# Side-chain swaps in a nanobody against Ribonuclease 3

The target is Ribonuclease 3 from Chloroflexota, possibly one domain of it: MMKHSDSQLRRIERALGVDFADIGLLERALVHDSFLAEFPGVFEESNERLEFLGDSVLDLVVAEELTRRYPGRPEGALTQMRASLVDKVALAGVGRRLGLGEWLVMGKGETEIGGAERESNLANAFEALLGALFLDGGYEAAREFSLCVMRDELDVVADMESPPRHPKSLLHEAAMERGFPPPEYEEVERLGSDHAPTFVAQAILNGRPMGRGEGGSKQAAEAEAAREALQALQ

The starting binder is a 118-residue nanobody (VHH): EVKLVESGGGLVQPGGSLRLSCAASGFTHPPSFLGWYRQTPGKQRDLVADISVFGVTKYGDSVKGRFTISRDNTKNTVYLQMNSLKPEDTAVYYCAAELFLEEDETYWGQGTQVTVSS

Predicted structure:
Amino acid sequence: MMKHSDSQLRRIERALGVDFADIGLLERALVHDSFLAEFPGVFEESNERLEFLGDSVLDLVVAEELTRRYPGRPEGALTQMRASLVDKVALAGVGRRLGLGEWLVMGKGETEIGGAERESNLANAFEALLGALFLDGGYEAAREFSLCVMRDELDVVADMESPPRHPKSLLHEAAMERGFPPPEYEEVERLGSDHAPTFVAQAILNGRPMGRGEGGSKQAAEAEAAREALQALQ
Amino acid sequence: EVKLVESGGGLVQPGGSLRLSCAASGFTHPPSFLGWYRQTPGKQRDLVADISVFGVTKYGDSVKGRFTISRDNTKNTVYLQMNSLKPEDTAVYYCAAELFLEEDETYWGQGTQVTVSS
Repeated sequence: MMKHSDSQLRRIERALGVDFADIGLLERALVHDSFLAEFPGVFEESNERLEFLGDSVLDLVVAEELTRRYPGRPEGALTQMRASLVDKVALAGVGRRLGLGEWLVMGKGETEIGGAERESNLANAFEALLGALFLDGGYEAAREFSLCVMRDELDVVADMESPPRHPKSLLHEAAMERGFPPPEYEEVERLGSDHAPTFVAQAILNGRPMGRGEGGSKQAAEAEAAREALQALQ
Repeated sequence: EVKLVESGGGLVQPGGSLRLSCAASGFTHPPSFLGWYRQTPGKQRDLVADISVFGVTKYGDSVKGRFTISRDNTKNTVYLQMNSLKPEDTAVYYCAAELFLEEDETYWGQGTQVTVSS
């Protein structure tokens, strides 16, 4: 496979909406290691170092965006959401949908065995493009590219329910996994005054009391009871 | 087989609005660019707007600020929202798709008439 012409690089530039100060960064981001093996001396290095950088930049961009969009979701949920957006299979899917494999500069052998559709090549090239944008245009250029390209994926992850922060939902899931009926809750005590009551609740799983909790509301007491029941199931 | 199917054209009064849609099908990969061109009789097709697969837009000078192009990559569909329409906007509007590696190959739709008159 021959290297890109100047006109092909400018079409990629136009599609990205940026002006590279160093167009060689864009060109390198598309160079697969197999091209160096078959055509020594044409490029000094493949896209591997750009991929290394782009991997970290992507993690930061996605983490920043998830933190901004979902201020009420706990760190564990944000971690799972980010993992779903940036794993190699997900990134290969983005690259395949966008036709990124057609931009890759690969050796003839790699091309003949389907390198343009290989998941690792697609994901690595996507990250390498991000690294090139970061080096040339800084964080904001890389961020804008990432969010634009991954818009559909970011929209889908918005429909993903967070792992429940609520112990009652977790206990319900644990019951379903074990083939039990849904958990039941009983108020076993109410303490304090009518103006400041303390509720005491018990979580019943498969007919057995499994957790007890207190709270300033019925729901808070039940949540604590569910939390204790979850610990007992471990 | 590649197909581009336009809709949304018609007759509208000056100052009115129309929304054009174009569904692109039969492509193995999303087109690198989707866009709209327009043509009056006896003239060349002129770019109205295009949008890259990455969402980067370009507008013709006479439509900036009045027209908005958008793209849904999951449906391979491009939209043109046309506001504040003028009689000068009267033309046949064509949907166009360009593939990256086929630099000279543009796929065209059949065209849809937009007429702006009282």

The site is mostly helical, with charged target residues R11, R14 and E102 around nonpolar I12, A15, L16, L98 and W103. All three of the binder's CDR loops reach it. Numbering runs sequentially along each chain and follows no antibody scheme.

Every structure and binding effect here is computed, not measured. Each variant is built on and compared with the baseline, the best design so far, and only improvements carry forward.

## V56->I

Is predicted binding lower or higher after V56->I?

Result: Lower. In CDR2, V56 rests against target G17, whereas the isoleucine variant cannot be placed reliably. A contact with glycine lies close to the target's backbone, which may leave little room for an extra carbon.

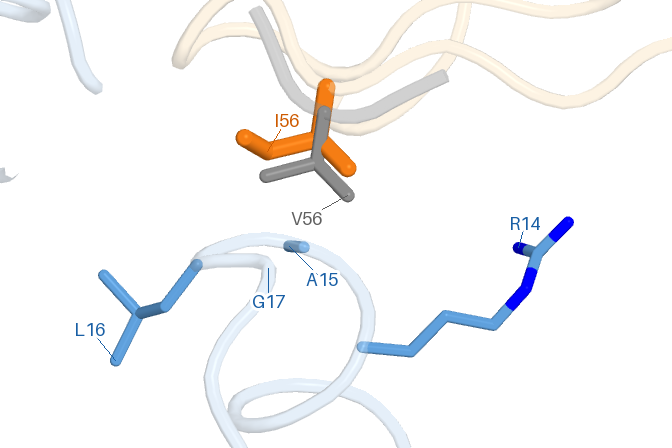
V56->I near target R14, A15, L16 and G17, with the old side chain gray, the new one orange and target residues blue. In every panel, a dashed line is a polar contact in that particular model; the description keeps to bonds found in a majority of the models.

## S52->M

Is the S52->M variant expected to bind worse?

Result: Yes, worse. S52 in CDR2 sits against target A15 and hydrogen-bonds to its backbone. Methionine is longer and has no hydroxyl, so it probably suits this spot poorly, though the variant has no dependable structure to confirm it.

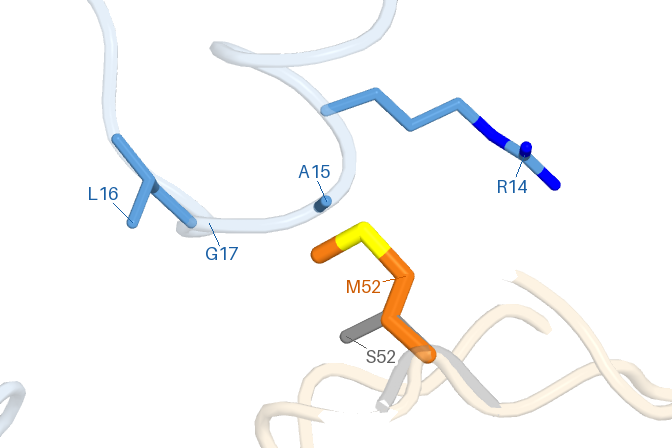
S52->M, overlaid on the earlier design's pose, near target R14, A15, L16 and G17.

## E103->S

What is the impact of E103->S on predicted binding strength?

Result: It decreases. The binder's E103, in CDR3, hydrogen-bonds to target S7. Serine may be too short to reach that partner, but the variant's placement is uncertain.

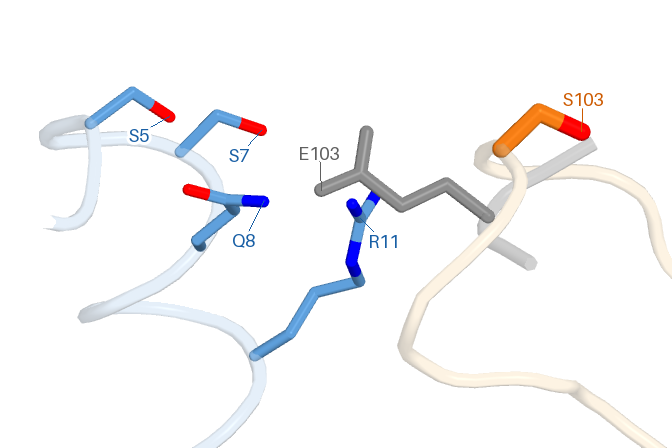
E103->S near target S5, S7, Q8 and R11.

## V53->L

Is V53->L a predicted upgrade over the baseline?

Result: No, it's a downgrade. V53 in CDR2 lies against target L98, and with leucine no clear binding arrangement emerges. Both side chains are nonpolar, so size or branching is the likelier cause.

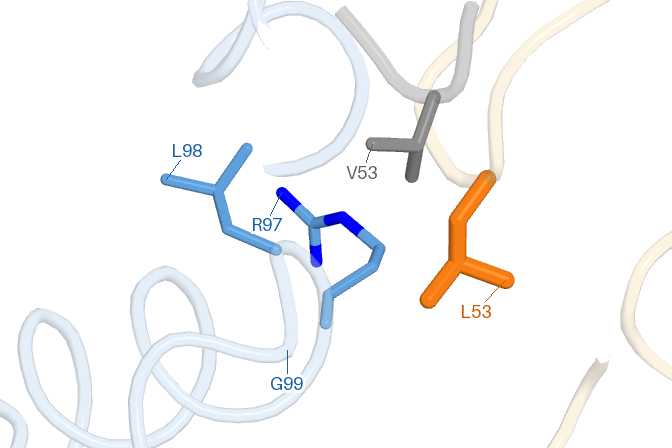
V53->L near target R97, L98 and G99.

## F100->Q

What is F100->Q likely to do to modelled binding?

Result: Likely diminish it. F100 in CDR3 contacts target R11, I12 and W103. The glutamine variant finds no convincing fit, plausibly because a polar amide is a poor match for this largely nonpolar patch.

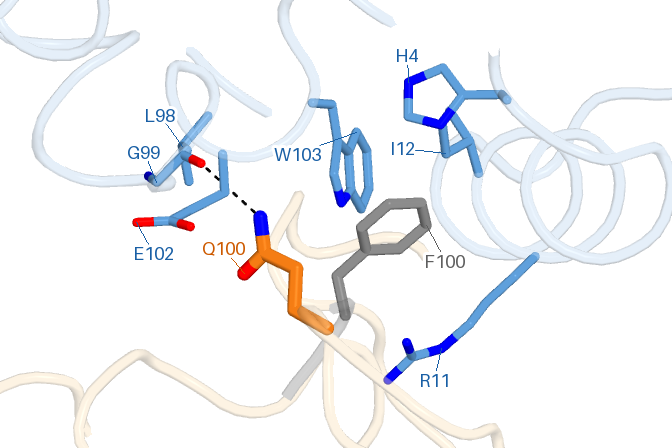
F100->Q among target residues including R11, I12 and W103.

## L99->Y + F100->V

Is computed binding lower or higher after L99->Y + F100->V?

Result: Much higher, and this variant becomes the baseline. In CDR3, Y99 keeps leucine's backbone hydrogen bond to target R11. V100 still touches target R11, I12 and W103, and now bonds to R11 through its own backbone. Next door, binder L101 gains packing against target H4 and Q8 and a backbone hydrogen bond to Q8.

The smaller valine may let the loop settle closer, but this comparison cannot divide the credit between the swaps.

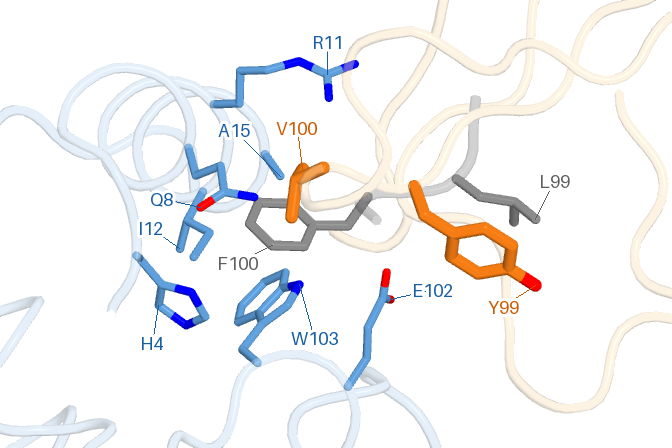
L99->Y + F100->V near target Q8, R11, I12, E102 and W103.

## H29->Q + D50->E

Is the H29->Q + D50->E variant predicted to bind worse?

Result: Yes, worse. In CDR1, Q29 keeps histidine's contact with target E102 and adds a hydrogen bond to target E117. In CDR2, E50 forms a salt bridge with target R14, as aspartate does. These contacts do not explain the decline, and neither swap can be singled out.

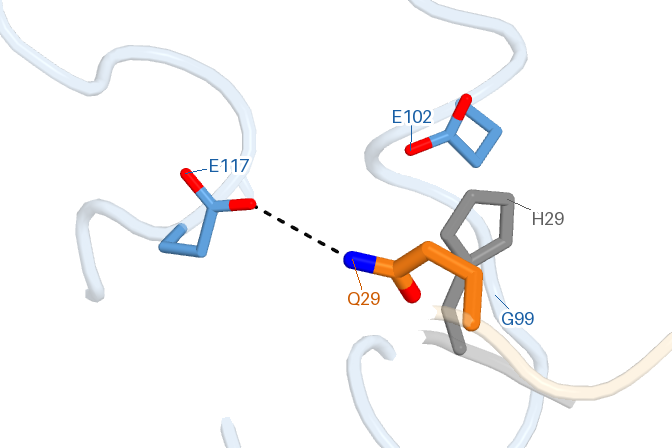
H29->Q near target G99, E102 and E117.

## L101->P

How does L101->P affect computed binding strength?

Result: It decreases. L101 in CDR3 touches target H4, Q8 and W103, and its backbone bonds to Q8. Proline instead touches target Q8 and I12, with a backbone bond to R11.

The neighbours shift too: V100's backbone bond moves from target R11 to W103, binder E102 gains one to R11, and binder E103 loses contact with target Q8. Proline's rigid ring may force a less favorable loop shape.

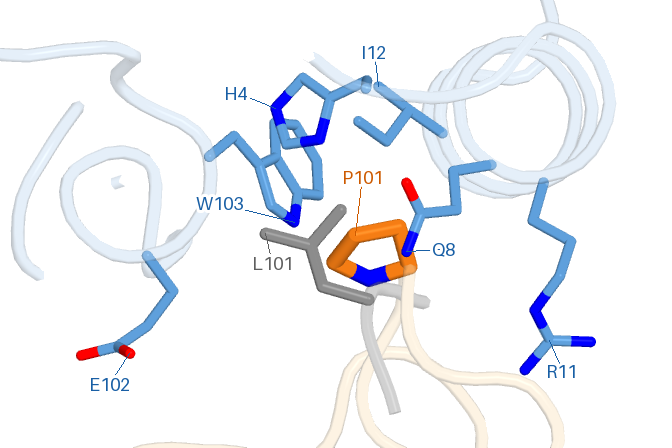
L101->P near target H4, Q8, R11, I12 and W103.

## V56->Y

Is V56->Y an upgrade for predicted binding?

Result: No, it's a large downgrade. Tyrosine reaches target L16 as well as valine's partner G17, but over in CDR3, L101 loses its backbone bond to target Q8. As with isoleucine, extra bulk at this CDR2 position seems hard to accommodate, and it may shift the whole binder.

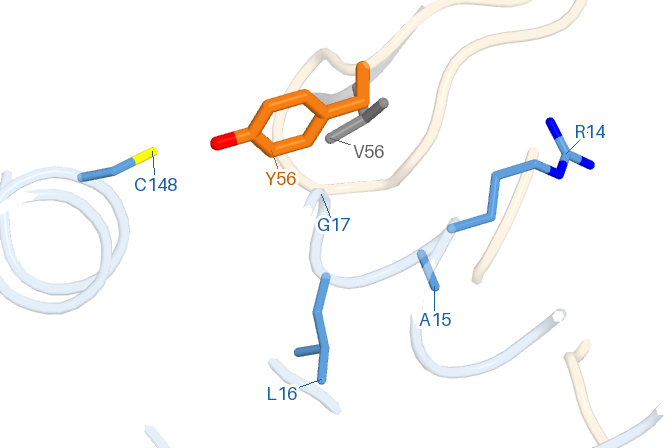
V56->Y near target L16, G17 and C148.

## K58->E

What is K58->E expected to do to binding?

Result: Likely nothing, so the baseline keeps K58. This CDR2 lysine sits near target R14, another positive charge, and glutamate turns that pairing into a salt bridge. The gain may be negligible because water screens the charges, or because binder D50 already pairs with R14.

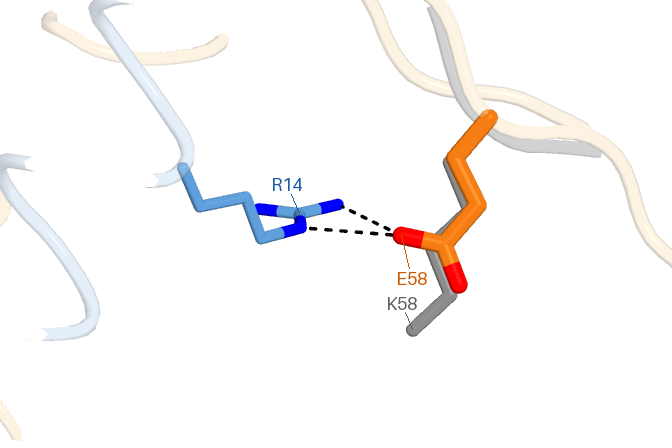
K58->E beside target R14.

## L101->N

Is modelled binding lower or higher after L101->N?

Result: Higher, and N101 joins the baseline. Asparagine gives up leucine's packing against target H4, Q8 and W103, keeps the backbone bond to Q8, and adds a hydrogen bond to target E102. In CDR1, H29 gains packing and a hydrogen bond with target E117, and S32 bonds to target W103.

Meanwhile, Y99 and V100 lose their backbone bonds to target R11, and V100 no longer touches W103. The new polar contacts apparently outweigh these losses.

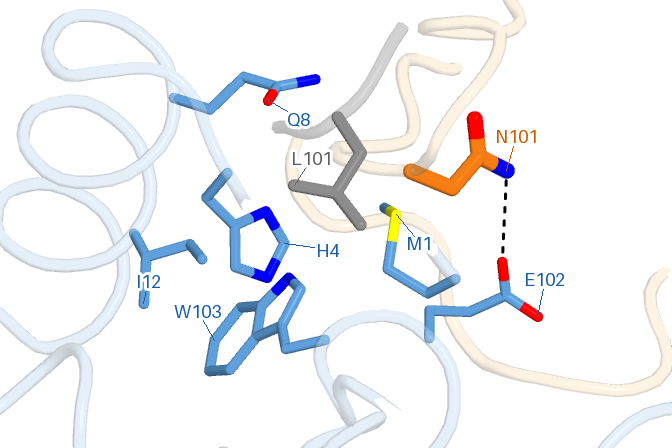
L101->N near target H4, Q8, E102 and W103.

## Y99->L

Is the Y99->L variant expected to bind the target worse?

Result: Yes, worse. Y99 in CDR3 lies against target E102, while leucine only grazes target R11 and E102. The broad aromatic ring probably covers surface that leucine cannot. This reversal isolates position 99 and shows that tyrosine contributes, at least in the current baseline.

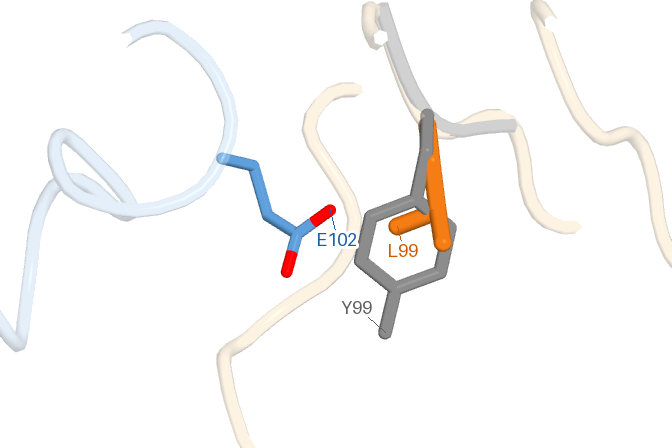
Y99->L beside target E102.

## S52->G + N101->K

What is the impact of S52->G + N101->K on predicted binding strength?

Result: It decreases sharply. Glycine loses serine's hydrogen bond and packing with target A15 and makes no lasting contact. Lysine trades asparagine's bonds to target Q8 and E102 for contact with target M1 and a bond to E102's backbone.

Binder Y99 and V100 regain backbone bonds to target R11, and V100 again touches W103, but binder S32, V53 and F54 lose contact with target W103, L98 and L16, respectively. CDR1 and CDR2 appear to loosen, and either swap or both could be responsible.

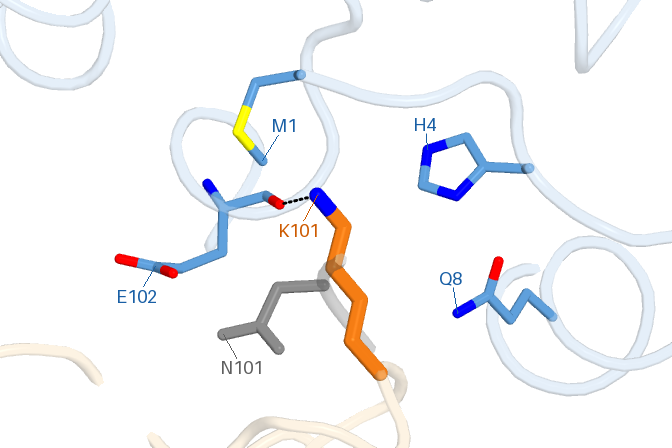
N101->K near target M1, H4, Q8 and E102.

## V100->S

Is V100->S a computed upgrade over the baseline?

Result: No, it's a steep downgrade. V100 in CDR3 nestles against target Q8, R11 and I12, while the serine variant has no trustworthy placement. Together with the glutamine variant, this suggests that the position needs a nonpolar side chain and that small size alone is not enough.

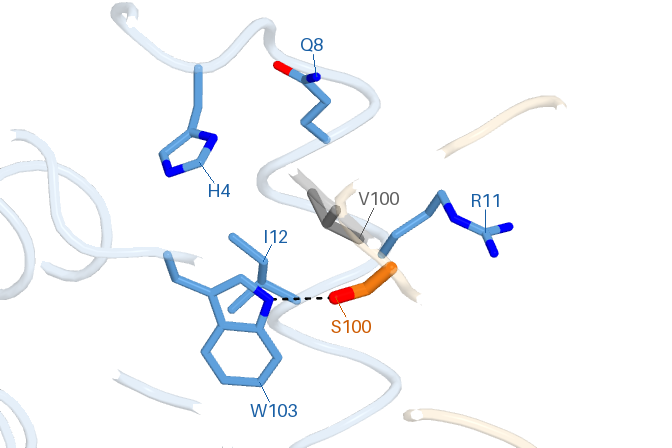
V100->S near target Q8, R11, I12 and W103.

## D104->Y

What is D104->Y likely to do to predicted binding?

Result: Likely diminish it greatly. D104 in CDR3 hydrogen-bonds to target Q8 and forms a salt bridge with target R11, whereas tyrosine holds no consistent contact. Binder H29 also lets go of target E117, and N101's hydrogen bond to target E102 gives way to simple packing. The short, negative aspartate probably anchors the loop.

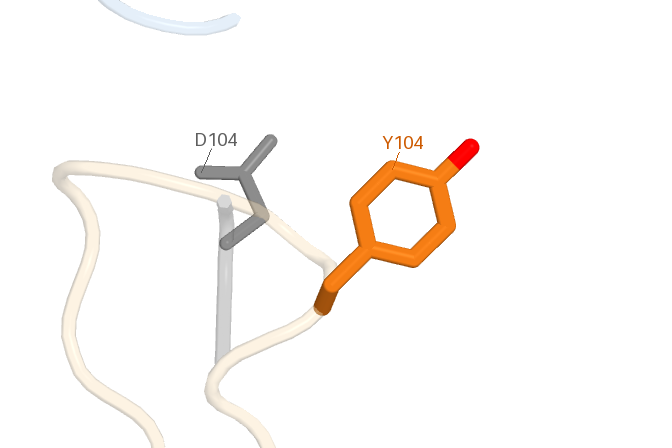
D104->Y, with the old binder overlaid on the new pose and no target residue near enough to draw.

## F54->A

Is predicted binding lower or higher after F54->A?

Result: Higher, and A54 joins the baseline. F54 in CDR2 touches target L16, L98, F145 and V149, while alanine touches only L16. Losing contacts does not itself explain a gain. The ring may fit this nonpolar patch only with some strain, which alanine would relieve.

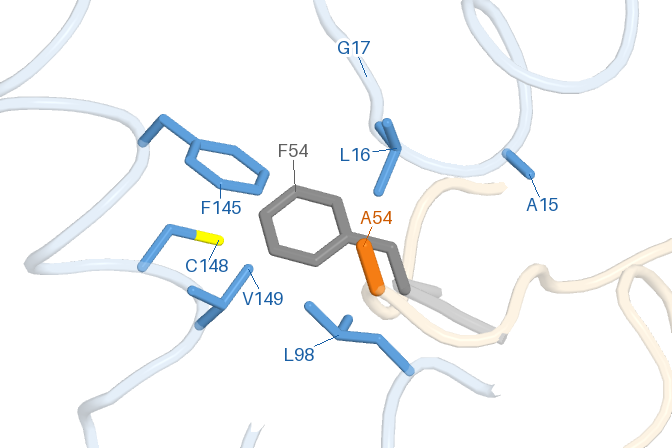
F54->A near target L16, L98, F145 and V149.

## The final design

The best design carries F54->A + L99->Y + F100->V + L101->N: EVKLVESGGGLVQPGGSLRLSCAASGFTHPPSFLGWYRQTPGKQRDLVADISVAGVTKYGDSVKGRFTISRDNTKNTVYLQMNSLKPEDTAVYYCAAEYVNEEDETYWGQGTQVTVSS

It is predicted to bind far better than the start, and its interface is modelled with confidence.

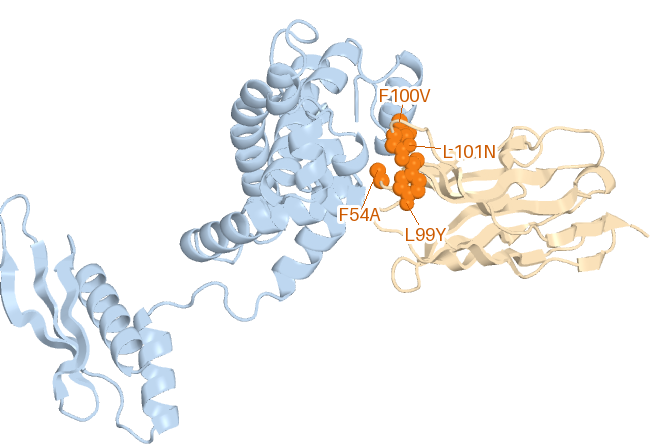
The whole final complex, with the target pale blue, the binder pale orange and side chains that differ from the start as orange spheres.

## What this target wants from a binder

In CDR3, the predictions favor tyrosine at 99 against target E102, a compact nonpolar residue at 100 against target Q8, R11 and I12, and asparagine at 101 bonding to target E102. They also favor keeping binder E103 and especially D104, which joins binder E98 in pairing with target R11.

In CDR2, they favor small side chains: serine at 52 for the backbone of target A15, valine at 53 against target L98 and W103, alanine at 54 against target L16, and valine at 56. Binder D50 pairs with target R14, while reversing the charge at 58 makes little difference. In CDR1, H29 hydrogen-bonds to target E102 and E117, S32 bonds to target W103, and F33 covers target R11, R14 and A15, though positions 32 and 33 go untested.

The predictions argue against extra bulk at binder positions 52, 53 and 56, polar residues at 100, proline at 101, and trading the acid at 104 for an aromatic ring. They favor side chains that suit the local size and chemistry over those that merely add contacts.